# Shaping an antibody to a lysine-rich helical surface

Lysines make awkward partners: each has a charged tip that favors water or an acid, on a flexible hydrocarbon stem that favors nonpolar company. This site, on an HTH cro/C1-type domain-containing protein from an unclassified Bradyrhizobium, mixes several lysines with glycines and alanines that leave helix and loop backbone exposed. A binder has to accommodate charge, grease and bare backbone side by side.

The structures and outcomes here are all model predictions, and none has been tested in an experiment.

Target sequence: MNKVQRIKSPSGEDMVVLSAADYERLVEAAEDQRDSEIAERSRKAIERGEIETLTSAEAKELLATKSPLAFWRNKRGLTQGALSKASGVAQGFISEIEAGNKPGTAATLKKLATVLKLTVDDLI

Starting antibody Fv: VH: QVQLQQSGAEVKKPGSSVKVSCKASGGTFRNGAISWVRQAPGQGLEWMGGIILWDGSTNYAQKFQGRVTITADESTSTAYMELSSLRSEDTAVYYCAQLMFSTDVDEYWGKGTLVTVSS VL: SYVLTQPPSASGTPGQRVAISCSGSNSNDDDSGFHWYQQLPGAAPKLLIYSNSNRGSGVPDRFSGSNSGTSASLAISRLQSEDEADYYCAALDGSDNTWVFGGGTKVTVL

Backbone model:
Amino acid sequence: MNKVQRIKSPSGEDMVVLSAADYERLVEAAEDQRDSEIAERSRKAIERGEIETLTSAEAKELLATKSPLAFWRNKRGLTQGALSKASGVAQGFISEIEAGNKPGTAATLKKLATVLKLTVDDLI
Amino acid sequence: QVQLQQSGAEVKKPGSSVKVSCKASGGTFRNGAISWVRQAPGQGLEWMGGIILWDGSTNYAQKFQGRVTITADESTSTAYMELSSLRSEDTAVYYCAQLMFSTDVDEYWGKGTLVTVSS
Amino acid sequence: SYVLTQPPSASGTPGQRVAISCSGSNSNDDDSGFHWYQQLPGAAPKLLIYSNSNRGSGVPDRFSGSNSGTSASLAISRLQSEDEADYYCAALDGSDNTWVFGGGTKVTVL
């Protein structure tokens, strides 16, 4: 706090000057905090019986994925077409959700979650 | 490979009820859904309702709401469809079909159960 | 309520292409796909096409499905005598999550 230099930008914004090493250290600490928070939420959910137990490799894949829907669908052994037939959700809509192009409505995610033996929260 | 064995043909009087069974063998019973579909003589297919096997949730066609009850017993791998307040127009073959939630879309059909409603 | 309309019959000679339409009474929303069933005489139905265009297990590639807007089509190329059957489309009614069958199309092979 007391070692940080403060300056004004040309537009009058308050700014802070940091070394590149200090900036990188703060970024790494923020990333480590986020990783710890995710691990703690997962541990508590397991203790409450709220999530299926995953291997270490699967847990890392789920944390890194941009599509929880694709992760769980593959873990259940379903193609997009098979999930579409089972849930009644259009196959193209499943594809758009997995690509990150559409968020899916709560009603749509509920249909998918029911087939996948999950909750809607598991797919967000 | 899943096989579905349905109960035998039945003759019923108007106003009574019928309960048709559908026993699954050769697969994981909890991993899928069972639908009940009927077909009157010389007519098309009509979806009556279904059950998601792992959580027991049911849904019914509006036409049958209040008259149909679909249940499942995991310990015997058997699903049931009960239709009450029978009328002559309920005379049909009643099929069960199980959709497996698997990589290949596997849907298995029973051979059907003829229910005849006559006075 | 949601209704699927099919022509009652279609016919062709061996080797021809036959197409069967399925028209939905409402807009097909993002929650629907079309499925097709074959019912041979005296048999239970069999899943032929699912989710518009995917062939079921063991279904020959001469069977194909497509959709456009509120409608779907099943095409049978290189028609064979064993294709003589009733064909049903099916879809989910997204308003109440109930399944609906079309009225069926009897295909006759001349």
């Amino acid at each position: 706090m007391n070692k940080v230099q403060r300056i004004k930008s040309p537009s009058g914004e308050d700014m802070v000057v940091l070394s590149a090493a200090d900036y990188e250290r703060l970024v790494e600490a923020a990333e480590d905090q986020r990783d710890s928070e995710i691990a703690e939420r997962s541990r508590k959910a397991i203790e409450r019986g709220e999530i299926e137990t995953l291997t270490s490799a699967e847990a890392k894949e789920l944390l890194a994925t941009k599509s929880p829907l694709a992760f769980w669908r593959n873990k259940r052994g379903l193609t997009q077409g098979a999930l579409s037939k089972a849930s009644g959700v259009a196959q193209g809509f499943i594809s758009e959700i997995e690509a990150g192009n559409k968020p899916g409505t709560a009603a749509t995610l509920k249909k998918l979650a029911t087939v996948l033996k999950l909750t809607v929260d598991d797919l967000i | 490979q899943v096989q579905l064995q349905q109960s035998g043909a039945e003759v019923k009087k108007p106003g009574s009820s019928v309960k048709v069974s559908c026993k699954a063998s050769g697969g994981t019973f909890r991993n899928g859904a069972i639908s009940w579909v009927r077909q009157a003589p010389g007519q098309g297919l009509e979806w009556m309702g279904g059950i998601i096997l792992w959580d027991g949730s049911t849904n019914y066609a509006q036409k049958f709401q209040g008259r149909v009850t679909i249940t499942a017993d995991e310990s015997t791998s058997t699903a049931y469809m009960e239709l009450s307040s029978l009328r002559s127009e309920d005379t049909a073959v009643y099929y069960c079909a199980q959709l497996m939630f698997s990589t290949d879309v596997d849907e298995y059909w029973g051979k059907g159960t003829l229910v005849t409603v006559s006075s | 309520s949601y209704v699927l309309t099919q022509p009652p019959s279609a016919s062709g000679t061996p080797g021809q292409r036959v197409a069967i339409s399925c028209s939905g009474s409402n807009s097909n929303d993002d929650d629907s796909g079309f499925h097709w069933y074959q019912q041979l005489p005296g048999a239970a139905p069999k899943l032929l096409i699912y989710s518009n265009s995917n062939r079921g297990s063991g279904v020959p590639d001469r069977f194909s499905g497509s959709n456009s807007g509120t409608s779907a089509s099943l095409a049978i190329s290189r028609l064979q005598s064993e294709d003589e059957a009733d064909y049903y489309c099916a879809a989910l009614d997204g308003s109440d999550n109930t399944w609906v069958f079309g009225g069926g199309t009897k295909v006759t092979v001349l």

Numbering runs sequentially along each chain, not by an antibody scheme. Binder residues are marked heavy or light, and all others belong to the target. Each variant is built on and compared with the baseline, the best design so far.

## Around the target's Gly77 to Lys85

Should I worry that light Y50Q might wreck binding? Yes, binding is predicted to worsen sharply. Light Tyr50, a framework residue, lays its ring against Gly81 and Lys85. With glutamine there, no reliable bound arrangement emerges, perhaps because a flexible amide cannot replace that flat surface.

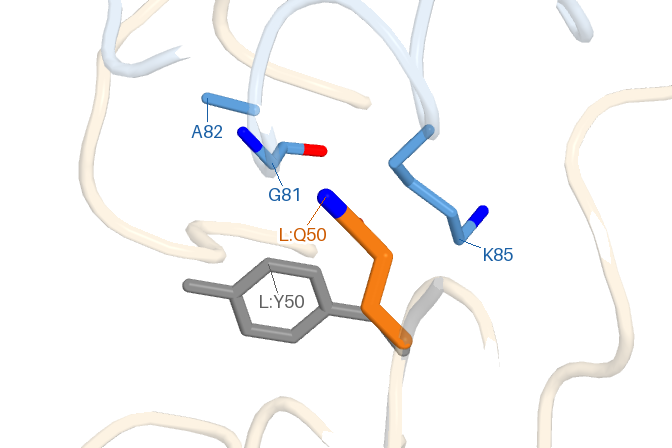
Light Y50Q overlaid on the baseline pose near Gly81, Ala82 and Lys85, with the old side chain gray, the new one orange and target residues blue. These views use one predicted model apiece and draw its polar contacts as dashes; the text follows the consensus of the predictions, so the two can differ.

Where does the heavy S102Y variant land relative to the baseline? Far below it in predicted binding. Heavy Ser102, in CDR3, only grazes Gly77, Leu78 and Ala82. The variant has no trustworthy placement on the target, suggesting that light contact need not mean room for a ring.

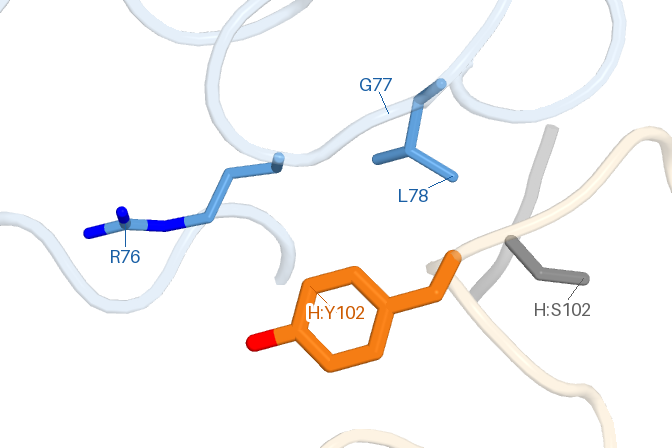
Heavy S102Y with the target's Arg76, Gly77 and Leu78.

## The CDR loops of both chains

How does heavy W54S/light D31L look for binding? Poor: the prediction deteriorates greatly, and the complex becomes uncertain. Heavy Trp54, in CDR2, hydrogen-bonds to the Thr114 backbone and leans on Lys117. Light Asp31, in CDR1, hydrogen-bonds to Thr108 and forms a salt bridge with Lys111. The variant removes both ring and charge, and either loss could be responsible.

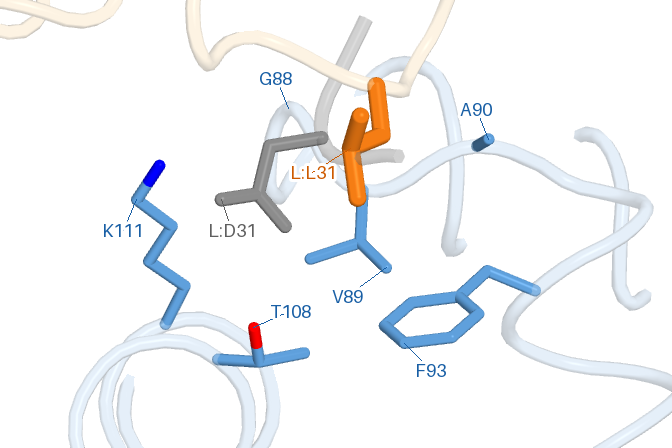
Light D31L among the target's Gly88, Val89, Ala90, Phe93, Thr108 and Lys111.

Would the heavy R30E/E107D variant bind less well than the baseline? Yes, much less well by prediction, with no dependable pose. Heavy Arg30, in CDR1, makes no lasting target contact, while heavy Glu107, in CDR3, pairs with Lys85. The shorter aspartate may fail to reach that lysine, although the accompanying charge reversal could also matter.

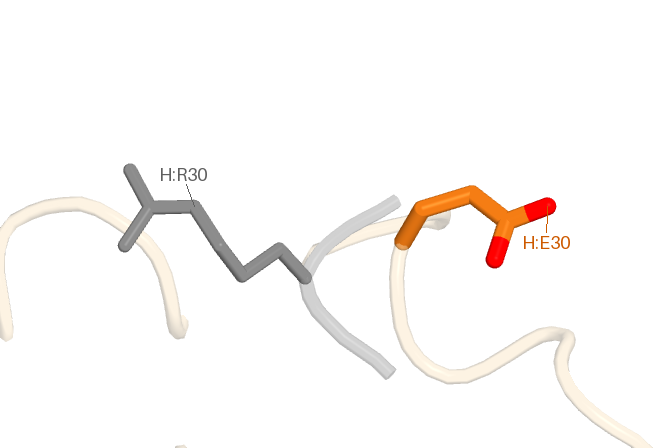
Heavy R30E overlaid on the baseline pose, with no target residue near enough to draw.

Is heavy D55Y expected to enhance or reduce affinity? It is expected to reduce it. Heavy Asp55, in CDR2, has no consistent contact here, whereas tyrosine hydrogen-bonds to the Thr114 backbone and rests against Lys117. But the binder shifts. It gains hydrogen bonds to Thr79, Gly88 and Lys111, while heavy Val105 leaves Ala82 and light Tyr50 leaves Gly81 and Lys85. The lost packing may outweigh the gains.

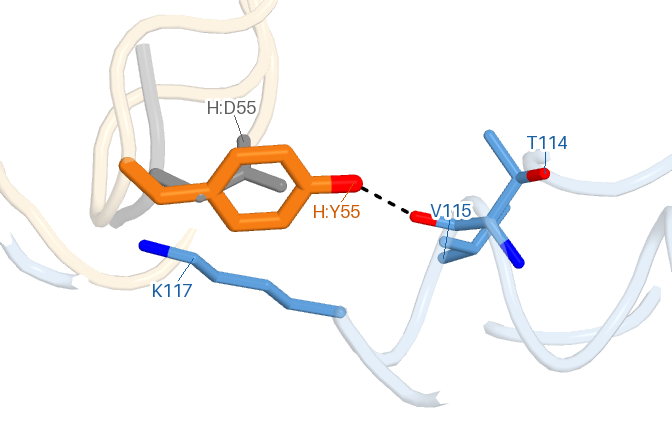
Heavy D55Y beside Thr114, Val115 and Lys117, with the old binder overlaid on the new pose.

How does light D30S/G94S rate as a modification? Neutral, most likely: computed binding is about the same. Light Asp30 skims Ala90 and Phe93, and its replacement makes no regular contact. In light CDR3, serine turns the faint touch of light Gly94 into a hydrogen bond with Lys111, and heavy Trp54 also meets Leu116. An exposed hydrogen bond may add little, since water offers the same. The baseline stays.

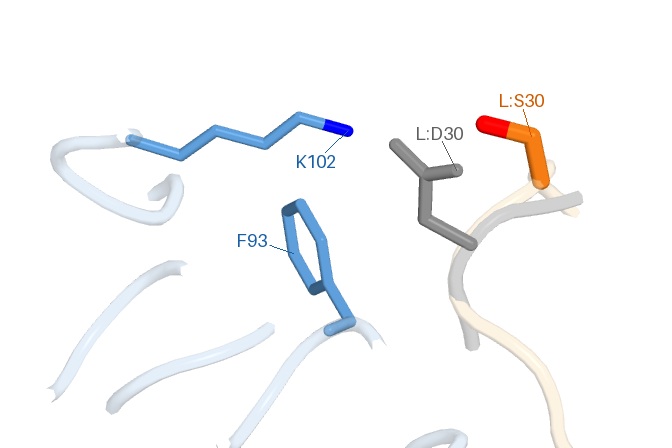
Light D30S with the target's Phe93 and Lys102.

## The middle of the interface

Is there reason to fear for binding with heavy S102I/light L92A? Yes, it is predicted to fall steeply, and the model cannot settle the complex. Branched isoleucine may crowd the spot where heavy Ser102 approaches Gly77 and Leu78. Alanine trims the CDR3 side chain, light Leu92, that covers Gly88. The two effects cannot be separated.

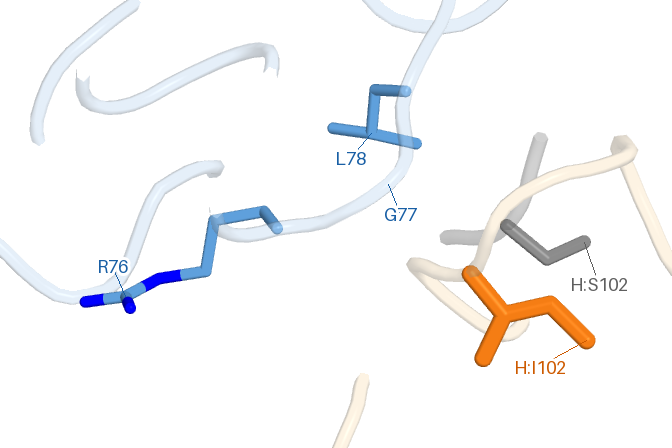
Heavy S102I near the target's Arg76, Gly77 and Leu78.

Where does light N50, introduced by the change light Y50N, leave the design? Well below the baseline, with a large predicted loss and no credible docking. Asparagine is shorter than glutamine and likewise polar, so it probably cannot cover Gly81 and the Lys85 stem as light Tyr50 does.

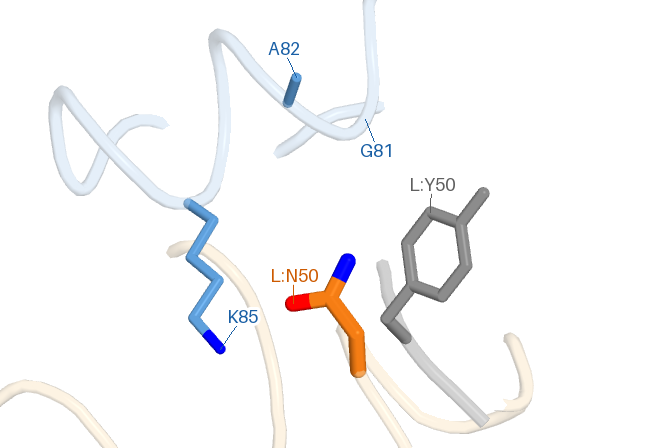
Light Y50N beside the target's Gly81, Ala82 and Lys85.

How does heavy F101V look for binding? Poor, with a severe predicted decline and an unresolved pose. Heavy Phe101 extends from CDR3 to the nonpolar side chains of Ala86 and Val115. Valine is also hydrophobic but presumably too short to fill that space.

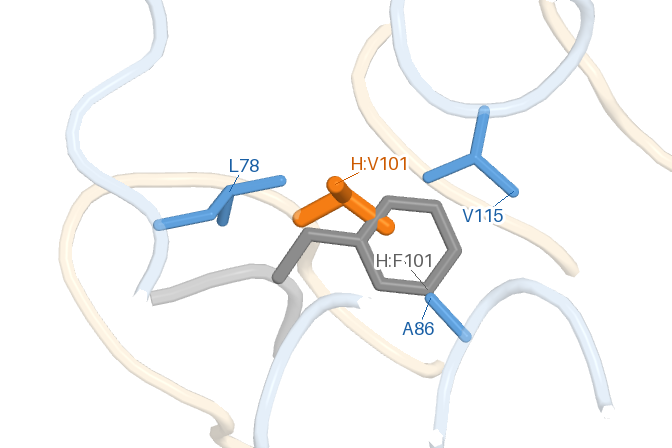
Heavy F101V with the target's Leu78, Ala86 and Val115.

Would heavy S102F/light N97Y bind less well than the baseline? Yes, far less well in the model, which finds no convincing complex. Heavy Ser102 only brushes the target, as does light Asn97 at Lys111. Crowding at heavy 102 would fit the earlier tyrosine and isoleucine variants, but the light CDR3 change may contribute.

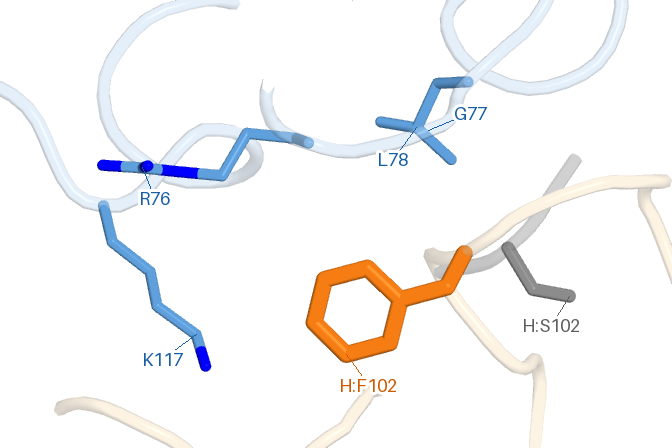
Heavy S102F overlaid on the baseline pose near Arg76, Gly77, Leu78 and Lys117.

Is heavy I52Q expected to raise or lower affinity? It is expected to lower it greatly, leaving the binder's position in doubt. Heavy Ile52 makes only glancing contact with Thr114, which does not explain so large an effect. It may help support the shape of CDR2.

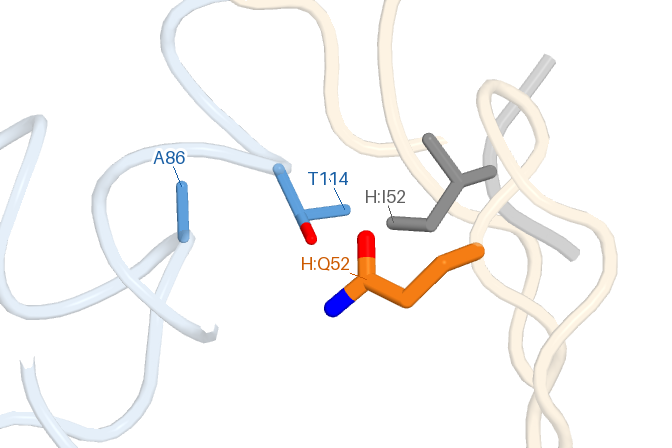
Heavy I52Q near the target's Ala86 and Thr114.

How should light Y50K be rated? Very harmful, most likely, as no firm pose is predicted. Lysine removes the ring that lies over Gly81 and brings positive charge near Lys85. Repulsion is possible, but the missing ring is what this variant shares with the glutamine and asparagine ones.

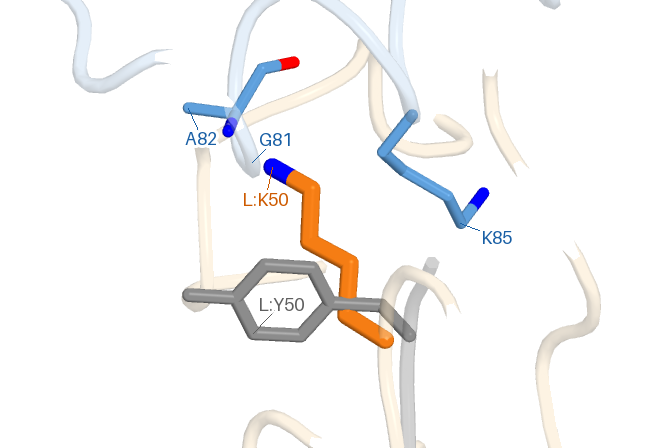
Light Y50K overlaid on the baseline pose beside Gly81, Ala82 and Lys85.

## The target's Lys110 to Lys117 edge

Should I worry that heavy W54F might spoil binding? No, it is predicted to enhance it. Phenylalanine gives up the tryptophan's hydrogen bond to the Thr114 backbone and only grazes Lys117. Elsewhere, light Asp29 gains a salt bridge with Lys111, and light Tyr50 loses contact with Lys85. The local contacts do not explain the gain, though a smaller ring may let the binder settle better. This becomes the baseline.

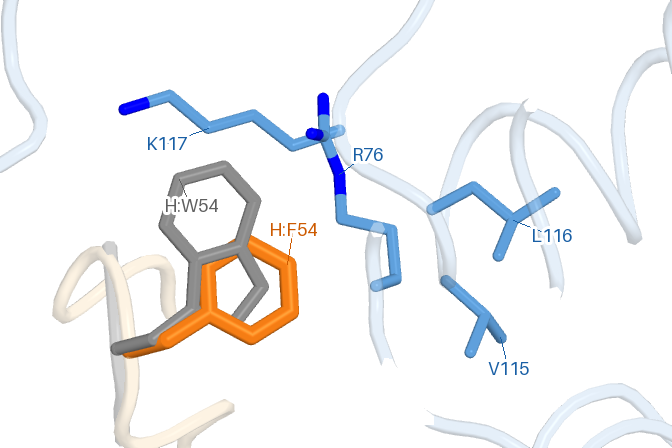
Heavy W54F with Arg76, Val115, Leu116 and Lys117, the old binder overlaid on the new pose.

Where does the light N97L variant land relative to the baseline? Above it in predicted binding. Light Asn97 now lies at the fringe of Lys110, Lys111 and Thr114, whereas leucine nestles against Lys110 and Thr114. A lysine stem and a threonine methyl plausibly suit this nonpolar side chain. The change is carried forward.

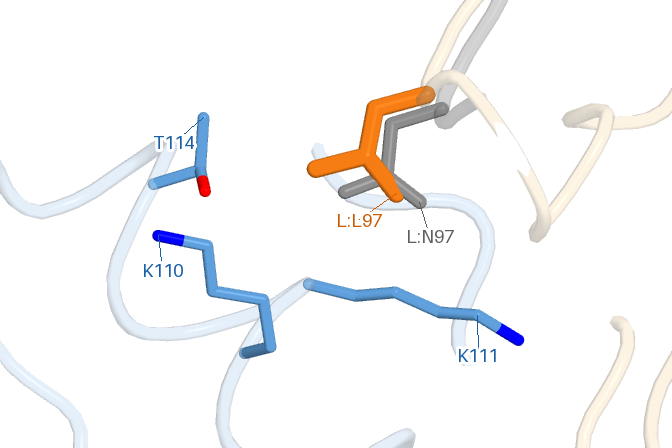
Light N97L beside the target's Lys110, Lys111 and Thr114.

How does heavy D55S/light G33A look for binding? Promising: predicted binding improves. Heavy Asp55 lies against Lys117 in this baseline, and serine keeps that contact. In light CDR1, alanine preserves the backbone hydrogen bond from light Gly33 to Gly88 and adds packing with Gly88 and Val89. Heavy Phe54 also reaches Leu116. The new methyl may fill a small gap, but neither change is tested alone. Both join the baseline.

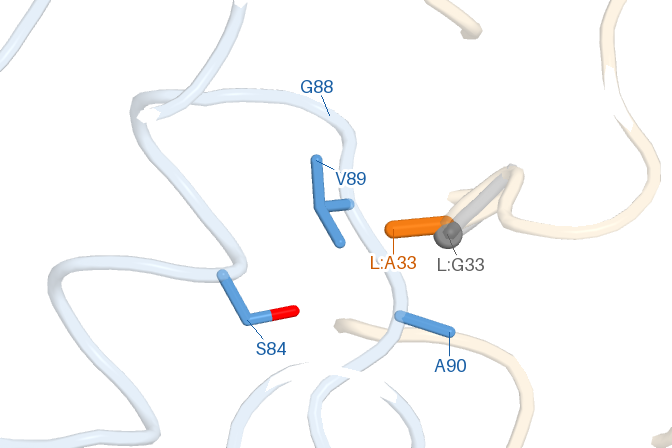
Light G33A with the target's Ser84, Gly88, Val89 and Ala90.

## Around the target's Gly81 to Phe93

Would the light Y50F variant bind less well than the baseline? No, about as well, according to the prediction. Phenylalanine covers Gly81 just as tyrosine does. Together with the glutamine, asparagine and lysine results on the starting design, this suggests the ring matters and the hydroxyl is dispensable. The baseline keeps light Tyr50.

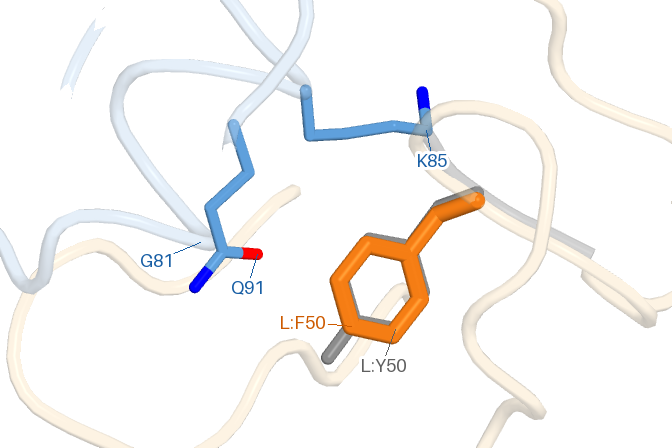
Light Y50F near the target's Gly81, Lys85 and Gln91.

Is light D31Y/S32L expected to enhance or reduce affinity? It is expected to reduce it greatly. Tyrosine retains light Asp31's backbone hydrogen bond to Ala90 and its contact with Phe93, but loses the Lys111 salt bridge and both packing and hydrogen bonding with Thr108. Leucine, like light Ser32, only skims Gly88 and Ala90, and now Lys111 too. Light Ala33 also loses Val89, light His35 its bond to the Lys85 backbone, and light Tyr50 its hold on Gly81. Losing the acid is a plausible cause, though the leucine may share the blame. The baseline stands.

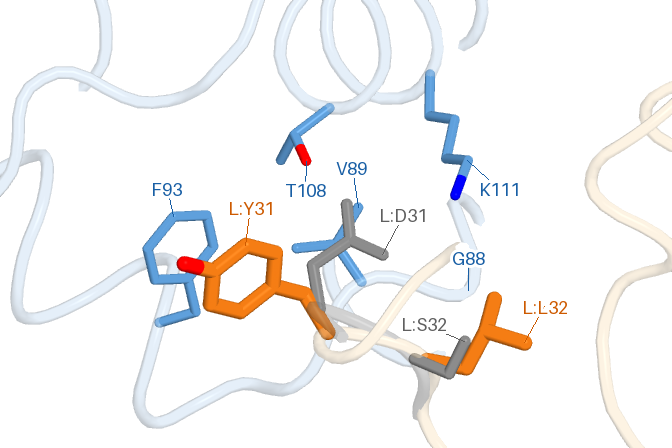
Light D31Y/S32L among the target's Gly88, Val89, Phe93, Thr108 and Lys111.

## What the target wants

The best design overall carries heavy W54F/D55S and light G33A/N97L. It is predicted to bind far better than the starting antibody, with a confidently modelled interface.

Final sequence: VH: QVQLQQSGAEVKKPGSSVKVSCKASGGTFRNGAISWVRQAPGQGLEWMGGIILFSGSTNYAQKFQGRVTITADESTSTAYMELSSLRSEDTAVYYCAQLMFSTDVDEYWGKGTLVTVSS VL: SYVLTQPPSASGTPGQRVAISCSGSNSNDDDSAFHWYQQLPGAAPKLLIYSNSNRGSGVPDRFSGSNSGTSASLAISRLQSEDEADYYCAALDGSDLTWVFGGGTKVTVL

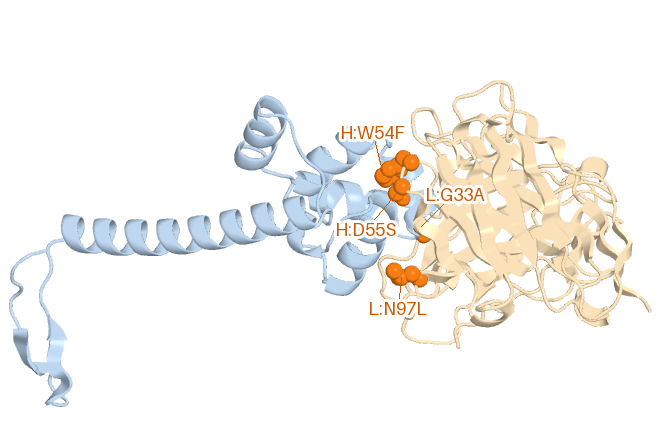
The whole final complex, with the target pale blue, the binder pale orange and side chains that differ from the start as orange spheres.

The predictions favor keeping acids at two target lysines. Heavy Glu107 pairs with Lys85, which is also hydrogen-bonded by light His35 and Tyr37 and flanked by heavy Leu99, heavy Val105 and light Leu47. Light Asp31 bridges to Lys111 and bonds to Thr108. Neither acid is changed alone, so their importance is inferred.

Elsewhere they favor nonpolar groups of the right size: an aromatic ring at light 50 over Gly81, phenylalanine at heavy 101 by Leu78, phenylalanine at heavy 54 among Arg76, Leu116 and Lys117, and leucine at light 97 against Thr114. Small residues suit heavy 102 and, as a pair, heavy 55 and light 33. Backbone hydrogen bonds to Thr79, Gly88 and Ala90 complete the fit.

They disfavor bulk at heavy 102, tyrosine at heavy 55, valine at heavy 101, glutamine at heavy 52 and polar replacements for the ring at light 50. In these models, an extra hydrogen bond is no guarantee of tighter binding, especially when existing packing is disturbed.